# Editing a nanobody against ribosomal protein uS17

The target is uS17 from Leptospirillum, a protein of the small ribosomal subunit, and the binder is a 126-residue nanobody.

Target sequence: MSNNPSEVTSSKKIATLQGIVVSNKMMKTVVVEVRRRVLHPLYHKVVSKRSRIKAHTEEQIDIGTEVQLMSTRPISKDKSFKVIKIVSKPKLAESNLGR

Starting nanobody: QVQLVESGGGLVQAGGSLRLSCAASGRTDSIVMMGWFRQAPGKEREIVGAIFSSDGDTYYADSVRGRVTISRDYAQNTVYLQMNSLKPEDTAVYYCAALAVRPNYDSPYYSYSYYWGQGTQVTVSS

In silico complex, binder last:
């Protein structure tokens, strides 16, 4: 029996990805473009790496919505992620106030 | 930081055509998607269509499919929306939008920001 309760408090995060929806034409599936910052080891410049991932969703999600994905057991041959959170939607009032 | 300037709206008879323009300036190299949204009175804003910077792929909402075309003038950072066979239900304020990437210091992933134009009124009379 473990006597180390503090081991539970550190990280609760499951590995997740974040990106924007670039296709929503499939049933219960969106294609999400994930961009990551990677520091170039030689030049110490930030470069981006981009990939597109199919993710399961029960909700209709519009193109251009920012979402968070979590890995799952494979739902199909090409689909091992699901949408767990809508981070932001294209909204006029909030964006326009930012000028 | 991206600025968008729309033009081309107006009044047109049903069955007519309009071409909207949207010129982008500022940090245009950060733009990953440009598109058009519209908002009719009493309704939520809806996407009309979008064009992606990486490959030029386009997306069109079902309500306008086959009647609109988005194109880009590569040299001028301008996106056009050609609308044909207009219907009274296309009446709305049309907004140009640009989705741009920005670094997010709390995450290895980029943040995204929308930038919007002021909107241009399109009115289609029956």
């Amino acid at each position: 029996m473990s006597n180390n309760p503090s081991e539970v408090t550190s990280s609760k995060k499951i590995a997740t990805l974040q990106g924007i929806v670039v296709s929503n034409k499939m049933m219960k599936t969106v294609v999400v473009e994930v961009r990551r910052r990677v520091l170039h080891p030689l030049y110490h410049k930030v470069v981006s790496k981009r990939s597109r991932i199919k993710a399961h969703t029960e909700e209709q999600i519009d193109i251009g919505t920012e979402v968070q994905l979590m890995s799952t057991r494979p739902i199909s041959k090409d689909k091992s992620f699901k949408v767990i959170k809508i981070v932001s939607k294209p909204k006029l009032a909030e964006s326009n106030l930012g000028r | 930081q991206v600025q968008l300037v729309e033009s081309g709206g107006g009044l047109v008879q049903a069955g007519g055509s309009l071409r909207l323009s949207c010129a982008a300036s500022g940090r245009t190299d950060s733009i990953v998607m440009m598109g058009w949204f519209r908002q009719a009175p009493g309704k939520e804003r809806e996407i009309v269509g979008a064009i992606f910077s990486s490959d030029g792929d386009t997306y069109y909402a079902d309500s306008v499919r086959g009647r609109v075309t988005i194109s880009r003038d590569y040299a001028q950072n301008t996106v056009y929306l050609q609308m044909n066979s207009l219907k009274p239900e296309d009446t709305a304020v049309y907004y140009c939008a640009a989705l741009a990437v920005r670094p997010n210091y709390d995450s290895p992933y980029y943040s995204y920001s929308y930038y919007w134009g002021q909107g241009t009124q399109v009115t289609v009379s029956s």

The site spans strands bearing the target's Ile20, Val22, Glu66 and a run of arginines, Arg35 to Arg37. Nearby lie its Lys25, Arg52, Ile63 and the stretch from Pro90 to Leu92. Residues are numbered sequentially along each chain, without an antibody numbering scheme.

Every structure and binding effect described here comes from prediction, not measurement.

## Trial 1

Q: What follows from L99I/Y105D/S107W, all in CDR3?

A: Predicted binding is improved, and all three edits are carried forward. Binder Ser107 offered a backbone hydrogen bond to target Arg37; tryptophan instead lies against Arg37, Val38 and Val46, a surface that plausibly suits a broad ring. Binder Ile99 keeps leucine's contact with target Ile20 and adds Gly64. Asp105 makes no lasting contact, where tyrosine only grazed target Arg37. No edit is tested alone, so the gain belongs to the set.

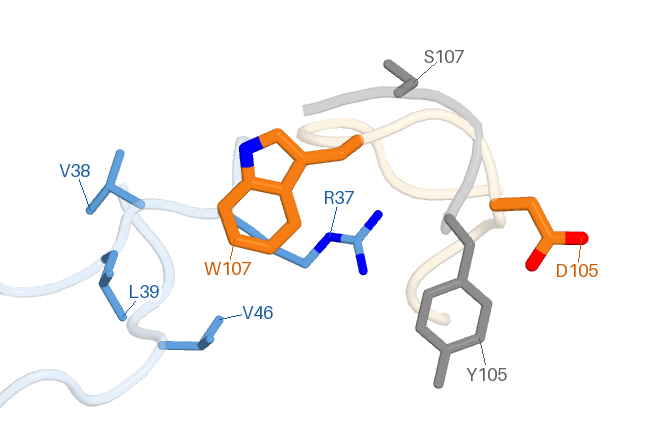
S107W and Y105D near target Arg37, Val38 and Val46, with old side chains gray, new ones orange and target residues blue. Each close-up shows one of several predicted models, with close polar atoms joined by dashes; the text follows the consensus of the predictions, so the two can differ.

## Trial 2

Q: How does D55R/Y112K, in CDR2 and CDR3, compare with the best design so far?

A: It scores far below, and no reliable complex is modelled. Binder Asp55 formed a salt bridge with target Arg52, so arginine would bring like charges together. Binder Tyr112 covered target Gly19, Ile20 and Glu66. Lysine might pair with that glutamate, but lacks a flat ring to cover the others. Either edit could be responsible.

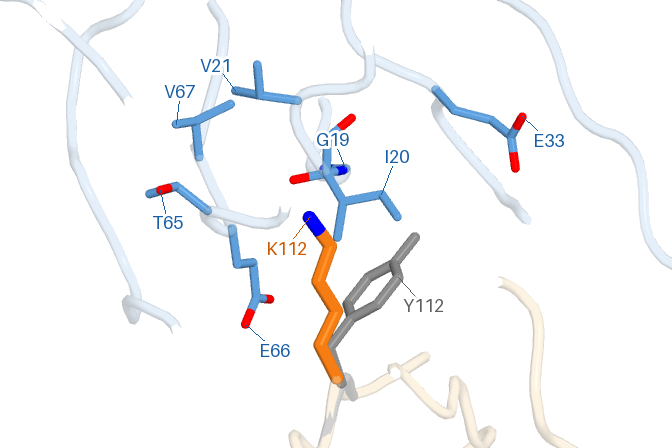
Y112K, laid onto the earlier design's pose, near target Gly19, Ile20 and Glu66.

## Trial 3

Q: What does V32I/D55A do in CDR1 and CDR2?

A: Predicted binding is essentially unchanged, and the edits are not kept. Binder Ile32 rests against target Arg35 as valine did. Ala55 gives up the salt bridge and only brushes target Arg52. That bridge therefore looks dispensable, and its loss alone is unlikely to explain trial 2.

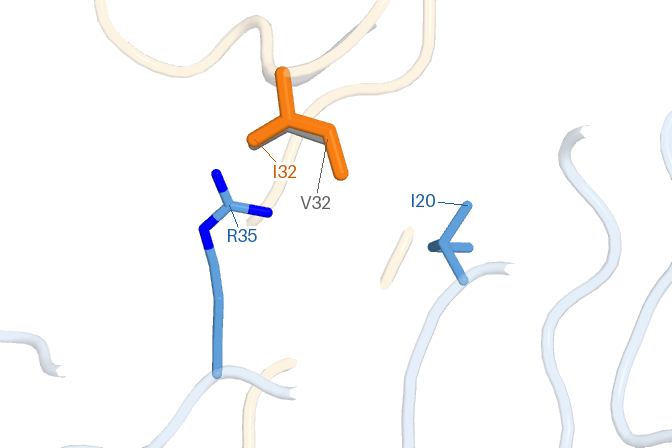
V32I beside target Ile20 and Arg35.

## Trial 4

Q: How does CDR3 respond to P103S/N104K/Y110L?

A: The combination is predicted to be severely damaging, leaving the binder's placement uncertain. Binder Pro103 touched target Arg37, and Asn104 made a backbone hydrogen bond to it. Binder Tyr110 lay along target Arg35 to Arg37 and hydrogen-bonded to Ser48, which a leucine side chain cannot do. Serine may also loosen the loop, while lysine adds positive charge beside arginines.

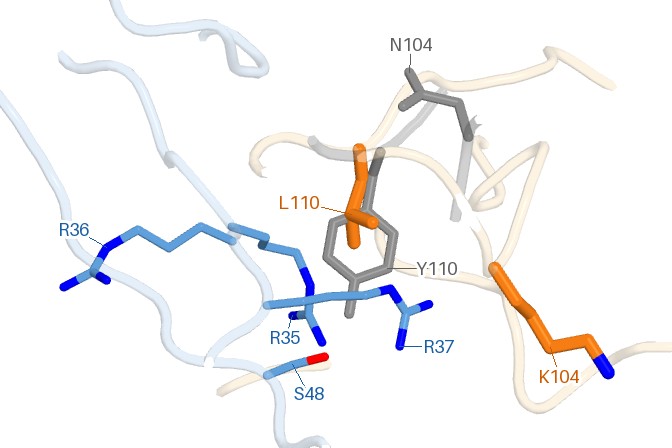
Y110L and N104K near target Arg35, Arg36, Arg37 and Ser48.

## Trial 5

Q: Where does Y59I/W107E, in CDR2 and CDR3, leave the design?

A: Predicted affinity is much lower, with no dependable binding geometry. Binder Tyr59 leaned on target Lys25 and Ile63, and Trp107 on target Arg37, Val38 and Val46. Glutamate complements arginine in charge but is a poor partner for two valines, and isoleucine has less reach than tyrosine. Losing either ring could account for the result.

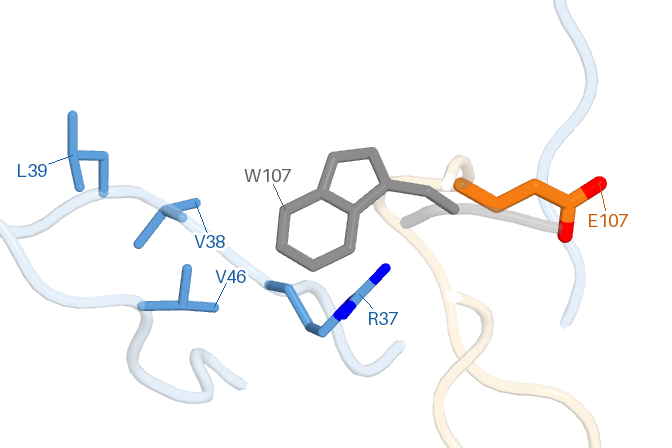
W107E beside target Arg37, Val38, Leu39 and Val46.

## Trial 6

Q: What comes of Y110S/Y114T in CDR3?

A: The pair is predicted to destabilize the complex greatly, and no trustworthy pose emerges. Binder Tyr114 hydrogen-bonded to the backbone of target Gly64 and Glu66 and touched Gly64, Lys89 and Pro90. Binder Tyr110 spanned the arginine run to reach target Ser48. Serine and threonine retain a hydroxyl, but are probably too short to place it where tyrosine does.

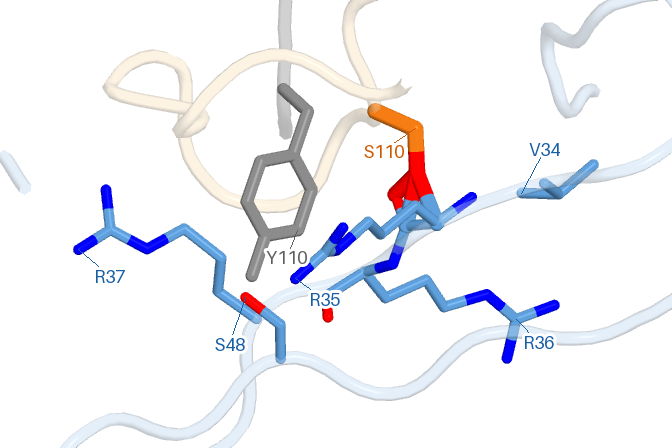
Y110S near target Arg35, Arg36, Arg37 and Ser48.

## Trial 7

Q: And P108A/Y109K/Y114H, in the same loop?

A: Predicted binding is sharply reduced, and the new contacts cannot be assigned. Binder Pro108 lay against target Arg36 and Arg37, sharing a backbone hydrogen bond with the latter. Binder Tyr109 bonded to the backbone of target Thr16 and, through its own backbone, to Arg37. Alanine may relax this segment, lysine may be repelled by the arginines, and histidine may not reproduce the bonds of Tyr114.

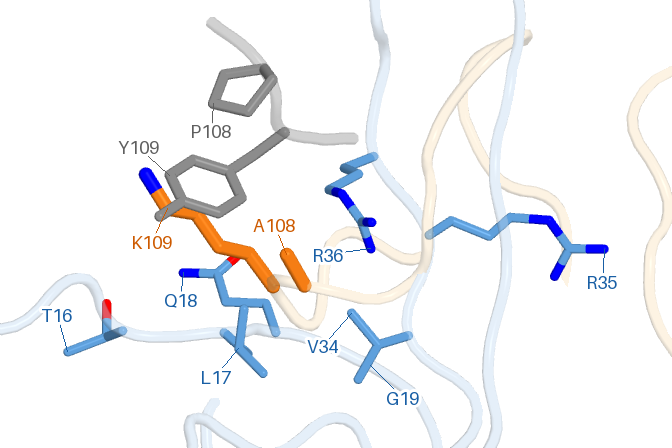
Y109K and P108A, laid onto the earlier design's pose, near target Thr16, Arg35 and Arg36.

## Trial 8

Q: What happens with F52I/Y114E, in CDR2 and CDR3?

A: This variant scores above the best design so far and replaces it. Binder Ile52 retains phenylalanine's contact with target Val22. Binder Glu114 leaves the tyrosine's hydrogen-bond partners, Gly64 and Glu66, to lie against target Pro90 and Lys91 and bond to the backbone of Lys91 and Leu92. A carboxylate suits backbone amides, especially near a lysine.

The pose also shifts. Binder Asp29 and Ile31 gain backbone hydrogen bonds to target Arg35, while binder Val32 moves from Arg35 to target Ile20. The benefit may come from either edit or from this wider adjustment.

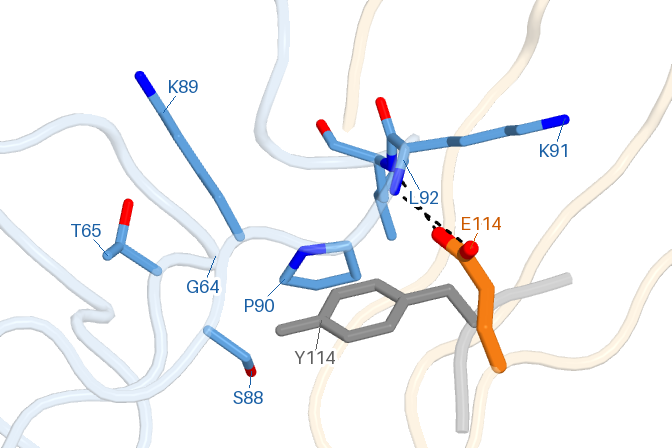
Y114E near target Gly64, Pro90, Lys91 and Leu92.

## Trial 9

Q: How does I52V/Y59W fare in CDR2?

A: Predicted affinity is far lower. Binder Val52 still meets target Val22. Binder Tyr59 had been touching target Lys25, Ile63, Leu97 and Gly98; tryptophan keeps only Ile63 and adds a hydrogen bond to Asn24. The pose moves, and binder Ile47 and Tyr60 lose contacts with the target's C-terminal stretch. The larger ring may fit poorly here.

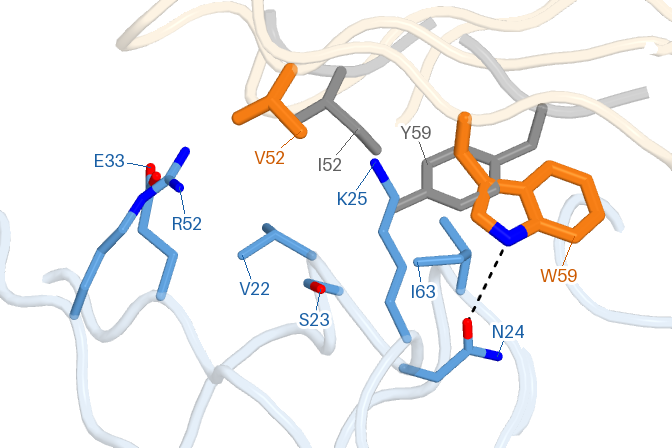
Y59W and I52V near target Val22, Asn24, Lys25 and Ile63.

## Trial 10

Q: What is the effect of I31Y/A98W, in CDR1 and CDR3?

A: The edits are predicted to be highly damaging, and the model settles on no convincing arrangement. Binder Ile31 reached target Arg35 through its backbone, and binder Ala98 barely met target Leu92. Two large rings might crowd the interface or disturb the binder's loops, but the earlier contacts do not establish a cause.

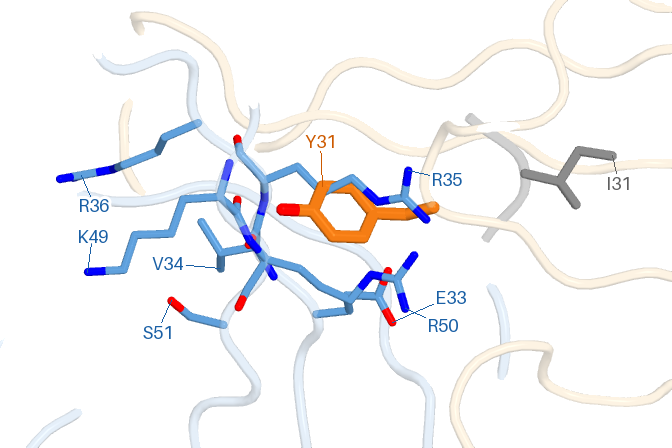
I31Y, laid onto the earlier design's pose, near target Glu33, Arg35 and Arg50.

## Trial 11

Q: What about S30F/I31Q in CDR1, together with I52F in CDR2?

A: The variant scores far below the best design so far, and its docking is unresolved. Binder Ser30 only skimmed target Arg35, to which Ile31 made its backbone bond. Binder position 52, against target Val22, returns to the phenylalanine that earlier designs accommodated. That points tentatively to CDR1, although phenylalanine may suit the shifted pose less well.

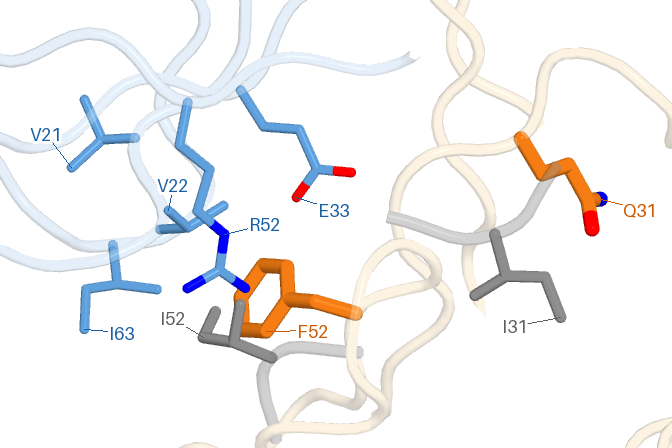
I52F and I31Q, with target Val22, Glu33, Arg52 and Ile63.

## Trial 12

Q: How does the complex take I52V/D55F/D57G, all in CDR2?

A: The set is predicted to be tolerated, without a clear gain, and is not kept. Binder Val52 maintains the contact with target Val22. Phe55 trades aspartate's salt bridge for contact with target Val22 and Arg52, and Gly57 drops a salt bridge to target Lys25. The added ring may offset the lost charge pairs. Valine's acceptance here makes Y59W the likelier cause in trial 9.

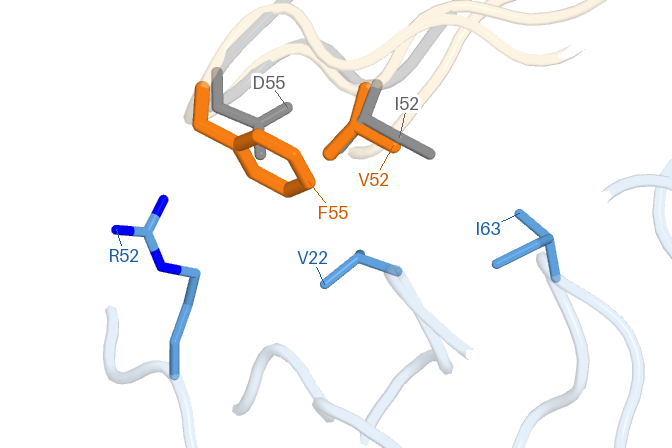
I52V and D55F near target Val22, Arg52 and Ile63.

## Trial 13

Q: What does S30W/G35Y bring to CDR1?

A: Predicted binding is greatly reduced. Binder Trp30 turns serine's faint contact into a backbone hydrogen bond to target Arg35. Binder Tyr35 presses against target Leu92, which glycine scarcely reached. However, binder Met33 and Ile47 lose Leu92, and binder Phe37 loses target Lys91. The tyrosine may displace its neighbours, so that a new contact costs established ones.

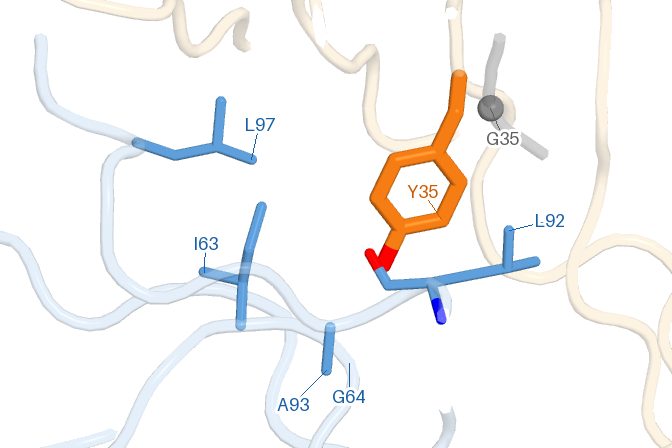
G35Y near target Ile63, Gly64, Leu92 and Leu97.

## Trial 14

Q: What results from D29G/S30P/D57S, across CDR1 and CDR2?

A: These edits are predicted to destabilize the complex substantially. Binder Gly29 loses the backbone bond to target Arg35, Pro30 stays as marginal as serine, and Ser57 loses the salt bridge to target Lys25. As the pose shifts, binder Ile31 also releases Arg35, and Ile47 leaves target Leu92 and Leu97. Since trial 12 tolerates losing that bridge, a reshaped CDR1 backbone is the more plausible explanation.

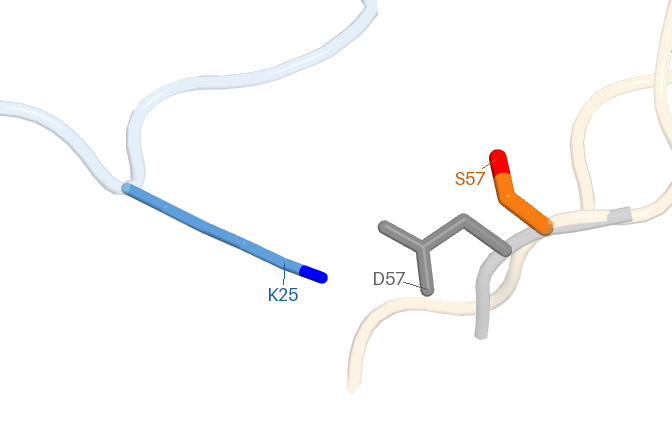
D57S beside target Lys25.

## Trial 15

Q: How does V32K/M33W in CDR1 compare?

A: Predicted affinity falls far lower, and no credible pose is found. Binder Val32 sat against target Ile20, and Met33 against target Ile63, Gly64 and Leu92. Lysine would put a charge on a nonpolar patch near target Arg35, while rigid tryptophan may not fit where flexible methionine does.

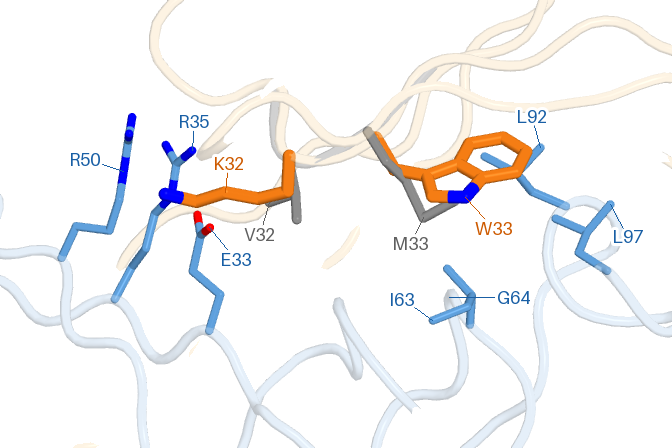
M33W and V32K, laid onto the earlier design's pose, near target Arg35, Ile63, Gly64 and Leu92.

## Trial 16

Q: What follows from V101A/Y109A in CDR3?

A: The pair is predicted to be advantageous and is carried forward. Binder Ala101 makes only slight contact with target Arg35, where valine rested against it. Ala109 preserves the backbone hydrogen bond to target Arg37, which was the tyrosine's only steady contact by this stage. Smaller side chains might let the loop settle more easily, but the contacts do not explain the gain.

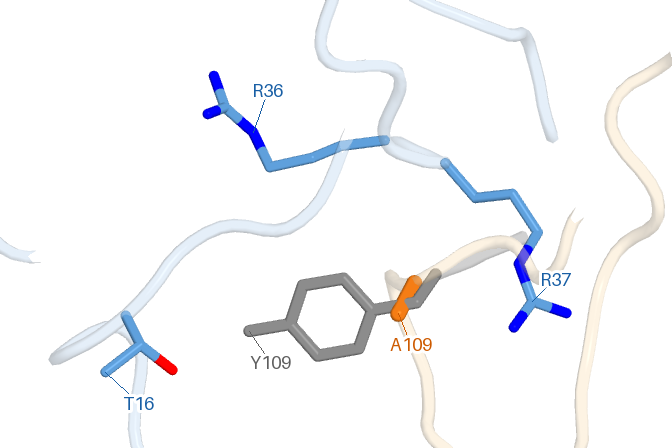
Y109A near target Thr16, Arg36 and Arg37.

## Trial 17

Q: What does I31V/Y112R do, in CDR1 and CDR3?

A: It scores far below the best design so far, with no reliable placement on the target. Valine is a modest change that could in principle keep binder Ile31's backbone bond to target Arg35. Arginine removes the Tyr112 ring from target Gly19, Ile20 and Glu66. As in trial 2, a positive side chain does not appear to substitute for that ring, although a second edit clouds both comparisons.

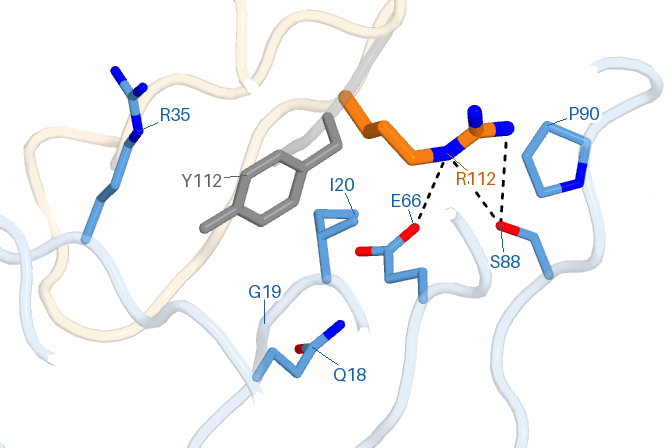
Y112R near target Gly19, Ile20, Arg35 and Glu66.

## The resulting design

The best design overall comes from trial 16 and carries F52I/L99I/V101A/Y105D/S107W/Y109A/Y114E. It scores far above the start, and its interface is predicted with confidence.

Final nanobody: QVQLVESGGGLVQAGGSLRLSCAASGRTDSIVMMGWFRQAPGKEREIVGAIISSDGDTYYADSVRGRVTISRDYAQNTVYLQMNSLKPEDTAVYYCAAIAARPNDDWPAYSYSEYWGQGTQVTVSS

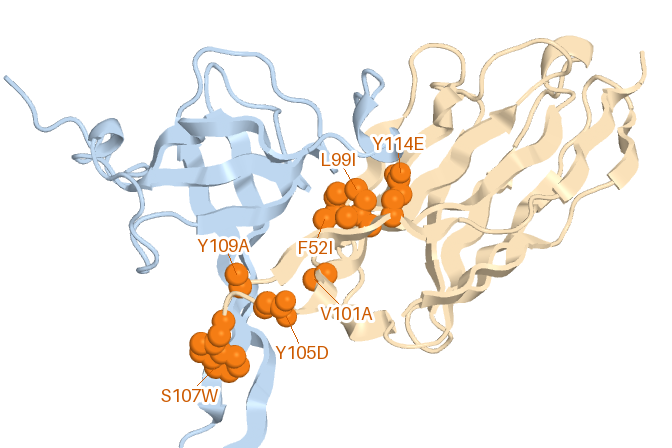
The final complex, with the target pale blue, the binder pale orange and side chains that differ from the start as orange spheres.

## What this target wants from a binder

Every trial combines edits, so preferences at single positions remain inferences.

Along target Arg35 to Arg37, the predictions favor backbone hydrogen bonds, supplied by binder positions 29, 31, 104, 108 and 109. Alanine suffices at 109. They also favor aromatic cover: binder Trp107 over target Val38 and Val46, Tyr110 along the arginines, Tyr112 over Ile20, and Tyr59 between Lys25 and the target's tail.

Target Ile20, Val22, Ile63 and Leu92 are best met by moderate nonpolar side chains, as at binder positions 32, 33, 47, 52 and 99. Glutamate at binder position 114 suits the backbone of target Lys91 and Leu92. The salt bridges from binder Asp55 and Asp57 appear replaceable.

The predictions weigh against adding lysine or arginine opposite this basic surface, even near target Glu66. They also disfavor crowding target Leu92 with large rings and altering binder positions 29 to 31.